Engineer: The target is ketosteroid isomerase from Gammaproteobacteria. Its site spans loops, strands and a helix, and is rich in methionine and proline.

The target sequence is MTAYETPEDAEDAYYDAIDESDLEKMMSVWSDASQTVCLLPMQPMQHGKQAIRGMWQAMLNPSMRVDITVNHLQWSNFGEIAIHVVEESVLVPAMGERQPPIYATNIFHKVDDGWRMLMHLNSPAPPPEGMMPPGMPGQ

The starting binder, a helical minibinder of 84 residues, is SEYERRQRERLARLEELARQYEAAGNDKEANERIIRQFLETLRKMYRAAKAMYGEGSAAVLAVSFVLYDVILIIRATNMRRMQQ

Predicted starting complex, target first:
Amino acid sequence: MTAYETPEDAEDAYYDAIDESDLEKMMSVWSDASQTVCLLPMQPMQHGKQAIRGMWQAMLNPSMRVDITVNHLQWSNFGEIAIHVVEESVLVPAMGERQPPIYATNIFHKVDDGWRMLMHLNSPAPPPEGMMPPGMPGQ
Amino acid sequence: SEYERRQRERLARLEELARQYEAAGNDKEANERIIRQFLETLRKMYRAAKAMYGEGSAAVLAVSFVLYDVILIIRATNMRRMQQ
Repeated sequence: MTAYETPEDAEDAYYDAIDESDLEKMMSVWSDASQTVCLLPMQPMQHGKQAIRGMWQAMLNPSMRVDITVNHLQWSNFGEIAIHVVEESVLVPAMGERQPPIYATNIFHKVDDGWRMLMHLNSPAPPPEGMMPPGMPGQ
Repeated sequence: SEYERRQRERLARLEELARQYEAAGNDKEANERIIRQFLETLRKMYRAAKAMYGEGSAAVLAVSFVLYDVILIIRATNMRRMQQ
């Protein structure tokens, strides 16, 4: 049983699991609580640890490695709940260009042996100043 | 415009690659090759948008949304394969 002593330790493990394509590390970060939610950009929201596992099993792919640099915009700690607002800077090495940043809200709660992720919620980047976003990409 | 025409052609290429990915089943070498072709096409789209409109532009952001659509397609296909 992996013990994440701080919300930051759990958060680091979340992003490390993505970089390493490590499904078991990813799942060690997630809480067993029924309230767990993962919302990735333009993806259906996944509710509960079983659905979250299925999504990450399908997403983690060594042929499409993703490196994420995280910039923390806000740190909030309410004792047994921690909320981080972050900026994710995504690099897909095979494309060679860093993508425009996207935002995430990462929510953690304290359990018996440390901290676990309750929610990961991505938000889109804002449109450039004064410009309406172009039409949504085709499905 | 020439830019809009080429970007539409690249989107059509991505749609064709999606059909190929769905048809490839559990052929690991084909899956890896098709993923590389997705990424190569996206790289061209990204660089064209950046060259035409600049790095912070709505056009570059729109290409980033296309990347996430491609990721959705790969994920959905992989999930279907895992459940068979």

Analyst: All structures and outcomes here are computed predictions, and none rests on an experiment.

Engineer: The first round swaps R43L in the binder's second helix. What happens?

Analyst: Predicted binding is reduced. R43 lies against target M95 and hydrogen-bonds to its backbone. Leucine's side chain cannot make that bond, which may matter, but the variant has no reliable placement to inspect.

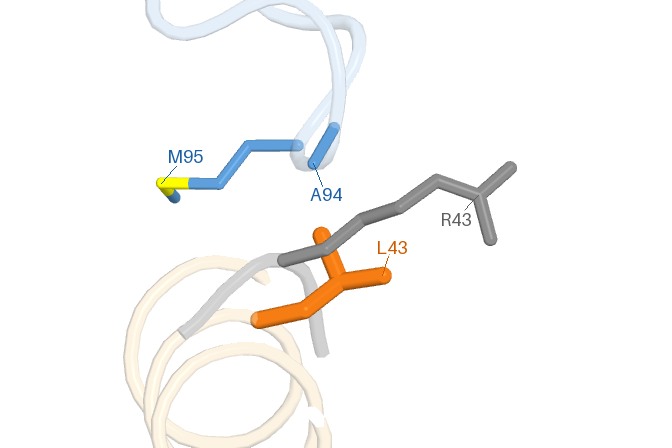
R43L near target A94 and M95, with the old side chain gray, the new one orange and target residues blue. These views use one predicted model apiece and draw its polar contacts as dashes; the text goes by what most predictions agree on, which may be fewer bonds.

Engineer: What about L61Y, in the third helix?

Analyst: It comes out ahead in the prediction and becomes the working design. Leucine only grazes target P100, whereas tyrosine reaches P127, P128 and M131 and hydrogen-bonds to the backbone of A125. Aromatic rings sit well against prolines, which probably helps.

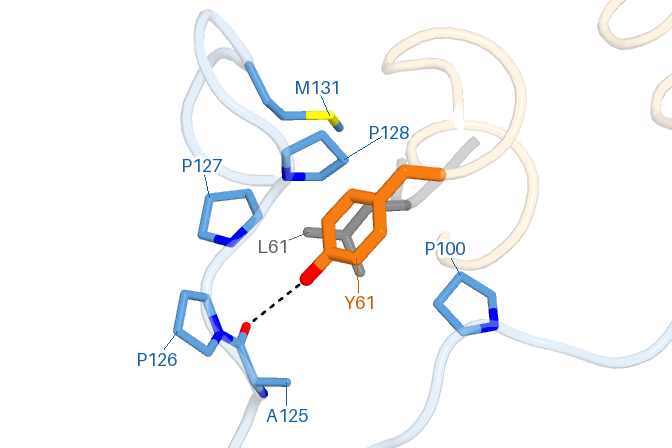
L61Y with target P100, A125 to P128, and M131.

Engineer: And Y61F, A62I and R75E together?

Analyst: Predicted binding is greatly reduced, with no dependable pose. Phenylalanine lacks the hydroxyl for bonding to target A125, and glutamate reverses the charge of an arginine bonded to target Q43. Binder A62 has no steady contact. The blame cannot be divided.

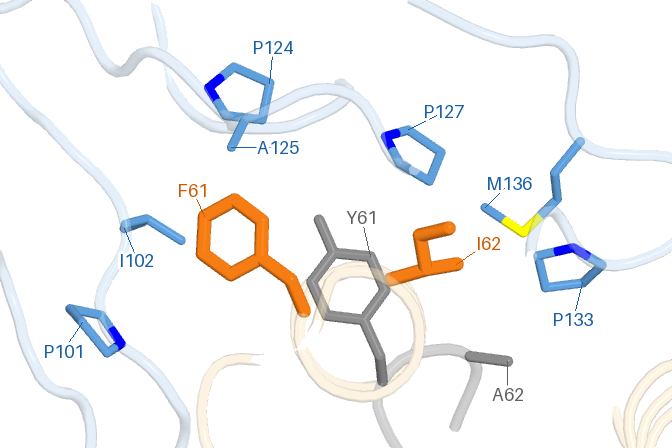
Y61F and A62I near target I102, A125 and P127.

Engineer: How does I71S fare, midway along the third helix?

Analyst: It falls far behind in the prediction. I71 rests on target M59 and M64. Small, polar serine probably leaves those greasy side chains uncovered, and the binder finds no convincing position.

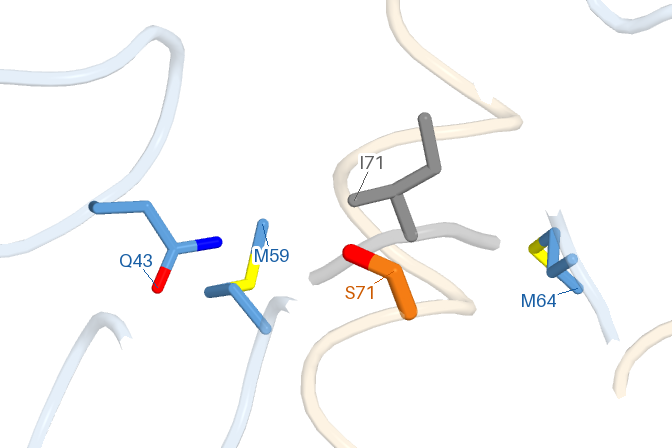
I71S with target Q43, M59 and M64.

Engineer: What does F65V do on that helix?

Analyst: It is expected to reduce affinity sharply. F65 presses against target M42, and valine may be too short to reach it, though the variant's placement is too uncertain to tell.

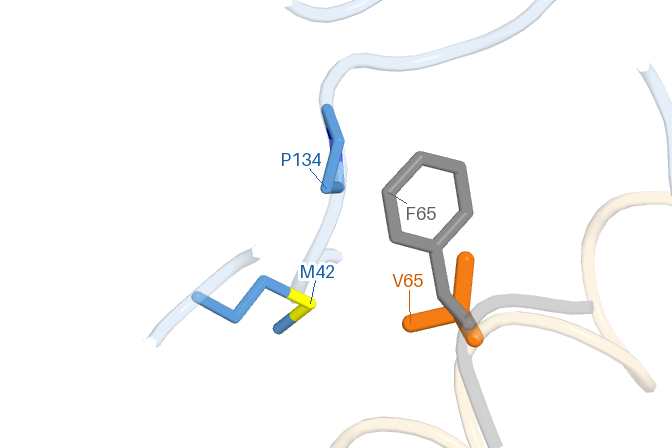
F65V in an overlay with target M42 and P134.

Engineer: Suppose Y68V, D69M and M82Q come together.

Analyst: Predicted binding drops steeply, and no clear pose emerges. Binder Y68 covers target P41 and M42, D69 skims that same methionine, and binder M82 lies on target G54, Q57 and A58. Lost nonpolar coverage is plausible, but no swap is isolated.

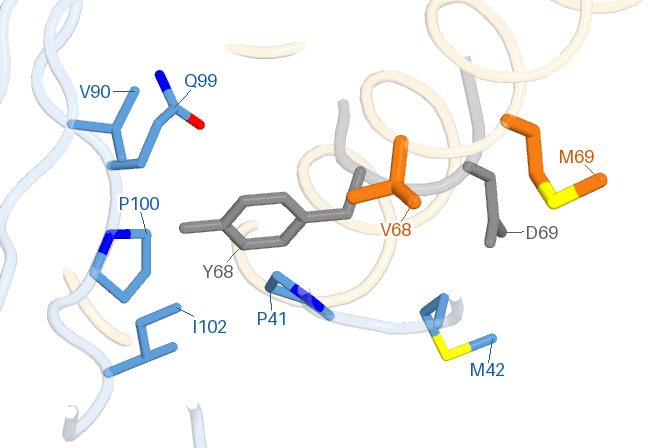
Y68V and D69M near target P41, M42 and I102.

Engineer: What about A58K, near the start of the binder's third helix?

Analyst: Predicted binding is unchanged, so alanine stays. Lysine keeps the contact with target M131 and adds P128, while binder V60 meets target P100. Extra contacts need not bring an advantage.

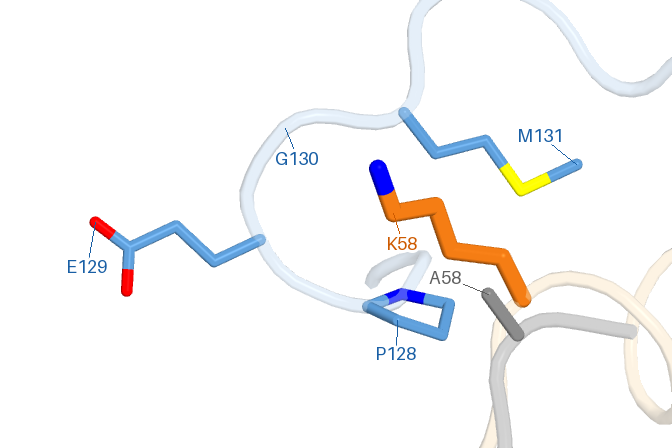
A58K beside target P128 to M131.

Engineer: And Y46R in the second helix, paired with R75V?

Analyst: The pair comes out level in the prediction and is not kept. Y46 touches target M95, E97 and Q99, hydrogen-bonding to the last; arginine instead forms a salt bridge with E97 and bonds to the R98 backbone. V75 gives up the bond to target Q43 but touches A58 and M59. Gains and losses may cancel.

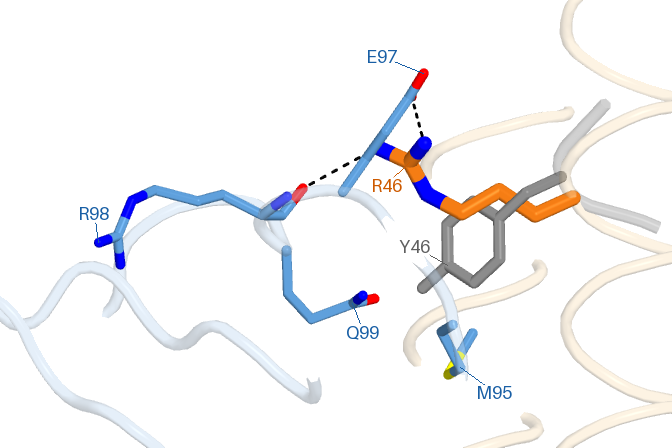
Y46R with target M95, E97, R98 and Q99.

Engineer: How does a round with Y68F, R75H and M82N go?

Analyst: It lands far behind in the prediction, without a trustworthy pose. The swaps remove a hydroxyl near target P41 and M42 and shorten the side chains facing target Q43 and A58. Which change matters is unresolved.

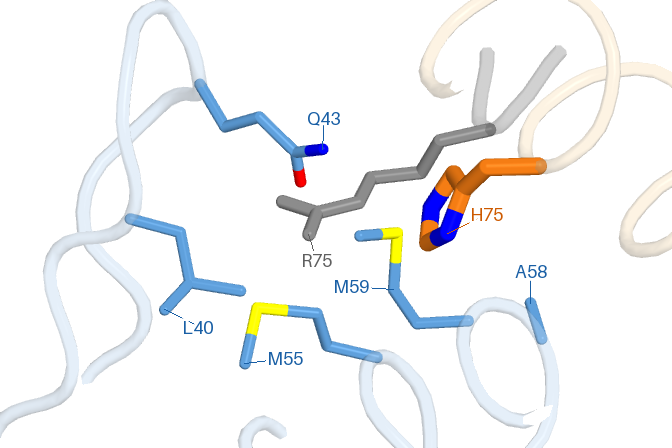
R75H near target Q43, M55 and M59.

Engineer: The working design still carries only L61Y. What if L72R joins it on the third helix?

Analyst: Predicted binding is greatly improved, and the swap is kept. Both leucine and arginine only brush target M42 and Q43. Binder D69 gains contact with target M42, and R75 trades target M55 for A58, but these small shifts do not explain so large a gain.

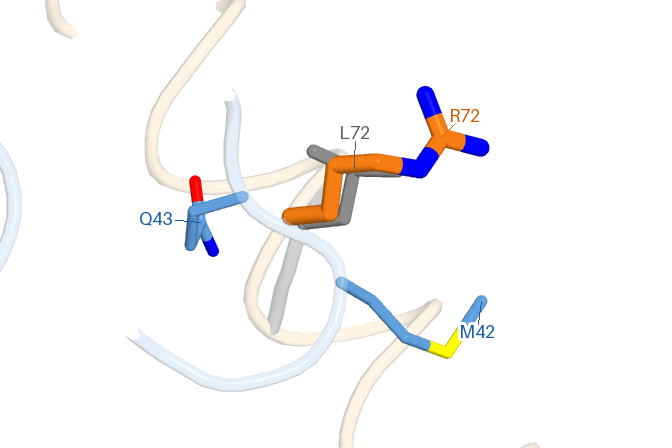
L72R beside target M42 and Q43.

Engineer: Back on the second helix, what about R43Y?

Analyst: It is expected to reduce affinity greatly. Arginine lies on target M95, whereas tyrosine meets target V37 with the binder docked differently. Since leucine also loses, arginine's flexible, charged side chain seems to suit this spot.

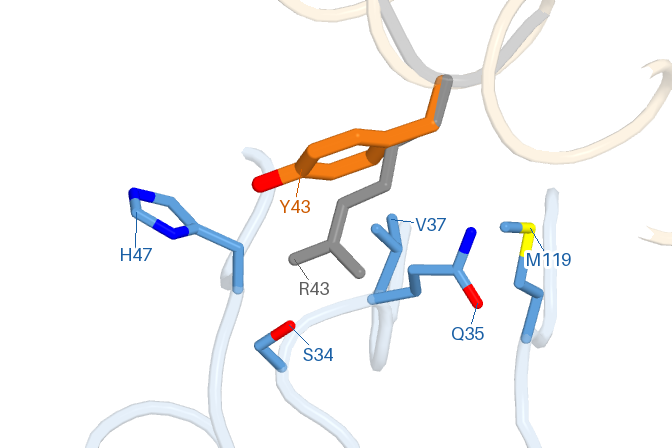
R43Y in an overlay with target S34, Q35, V37, H47 and M119.

Engineer: And R8K, Y53N and N78H, one in each helix?

Analyst: Predicted binding is reduced. Lysine loses R8's contact with target P137, neither residue at binder position 53 makes steady contact, and histidine preserves N78's bond to the backbone of target A58. No single cause stands out.

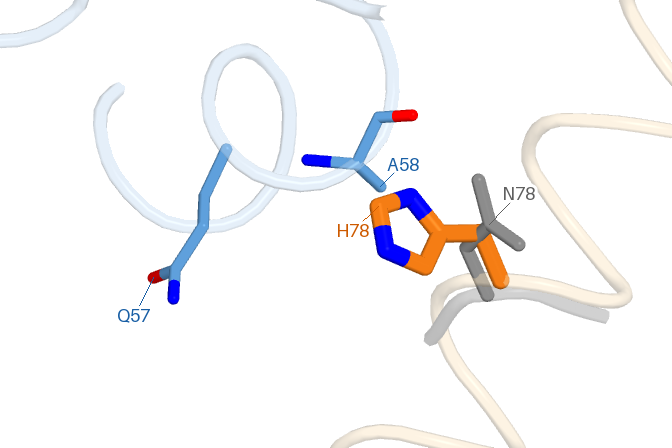
N78H beside target Q57 and A58.

Engineer: What comes of L39F in the second helix with I74L in the third?

Analyst: Together they are expected to enhance affinity, and both enter the working design. Phenylalanine keeps target M64, V92 and M95 and adds A94, while L74 stays on target M64. The ring may fill this nonpolar patch better, though the credit belongs to the pair.

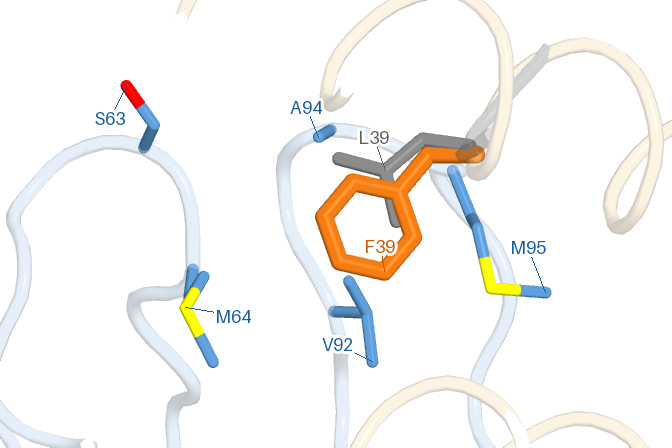
L39F among target M64, V92, A94 and M95.

Engineer: How about Y53V, at the end of the second helix?

Analyst: That comes out far behind in the prediction. In the current working design Y53 touches target P133; with valine, the binder cannot be placed reliably. That contact is absent earlier, so it may not be the whole explanation.

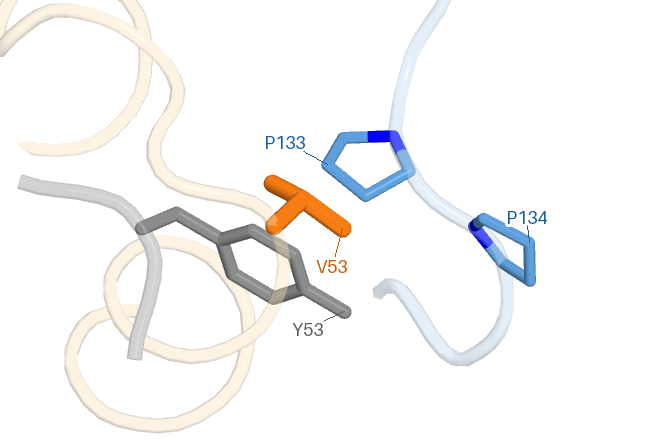
Y53V in an overlay with target P133 and P134.

Engineer: And M82V, near the binder's tail?

Analyst: Predicted binding is reduced, so methionine stays. It spans target Q57 and A58, while valine reaches only Q57. Length seems useful here, and contacts gained elsewhere do not compensate.

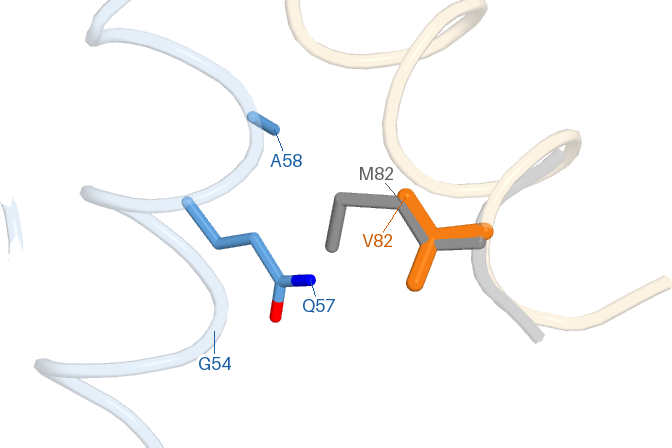
M82V with target G54, Q57 and A58.

Engineer: What do Y61R, D69E and R75V do together?

Analyst: They come out ahead in the prediction and are kept. Position 61 leaves target A125 to P128 for P100, E69 stays on target M42, and V75 touches target Q43 and M59 without arginine's hydrogen bond. Elsewhere, binder S64 bonds to target Q99, and binder R72 and M79 meet target M42 and M55, respectively. The helix may sit better overall, but no swap can claim the gain alone.

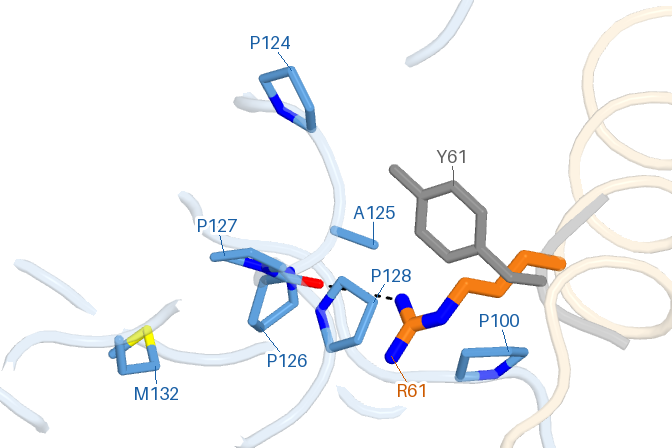
Y61R with target P100 and P124 to P128.

Engineer: Which design is best overall?

Analyst: The one carrying L39F, L61R, D69E, L72R, I74L and R75V, far ahead of the start in the prediction: SEYERRQRERLARLEELARQYEAAGNDKEANERIIRQFFETLRKMYRAAKAMYGEGSAAVRAVSFVLYEVIRILVATNMRRMQQ

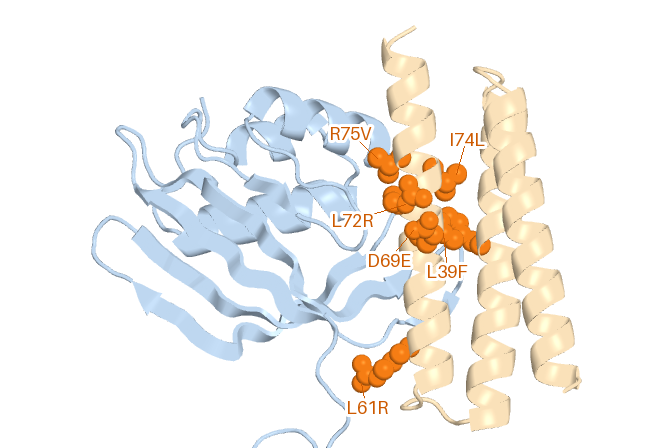
The final complex, with the target pale blue, the binder pale orange and side chains that differ from the start as orange spheres.

Engineer: So what does this target want from a binder?

Analyst: The predictions favor substantial nonpolar side chains over its methionines: binder F65 and Y68 on target M42, I71 on M59, F39 and L74 on M64, and F39 also on M95. They also favor a long M82 against the target helix, arginine at binder positions 43 and 72, and tyrosine at 53. Polar links complete the modelled interface, from binder K50 to target E97, S64 to Q99, and Y46 and N78 to the target backbone.

Binder positions 61 and 75 can give up their hydrogen bonds, at least alongside certain other swaps. The predictions argue against shrinking Y53, F65, I71 or M82, and against replacing R43 with leucine or tyrosine.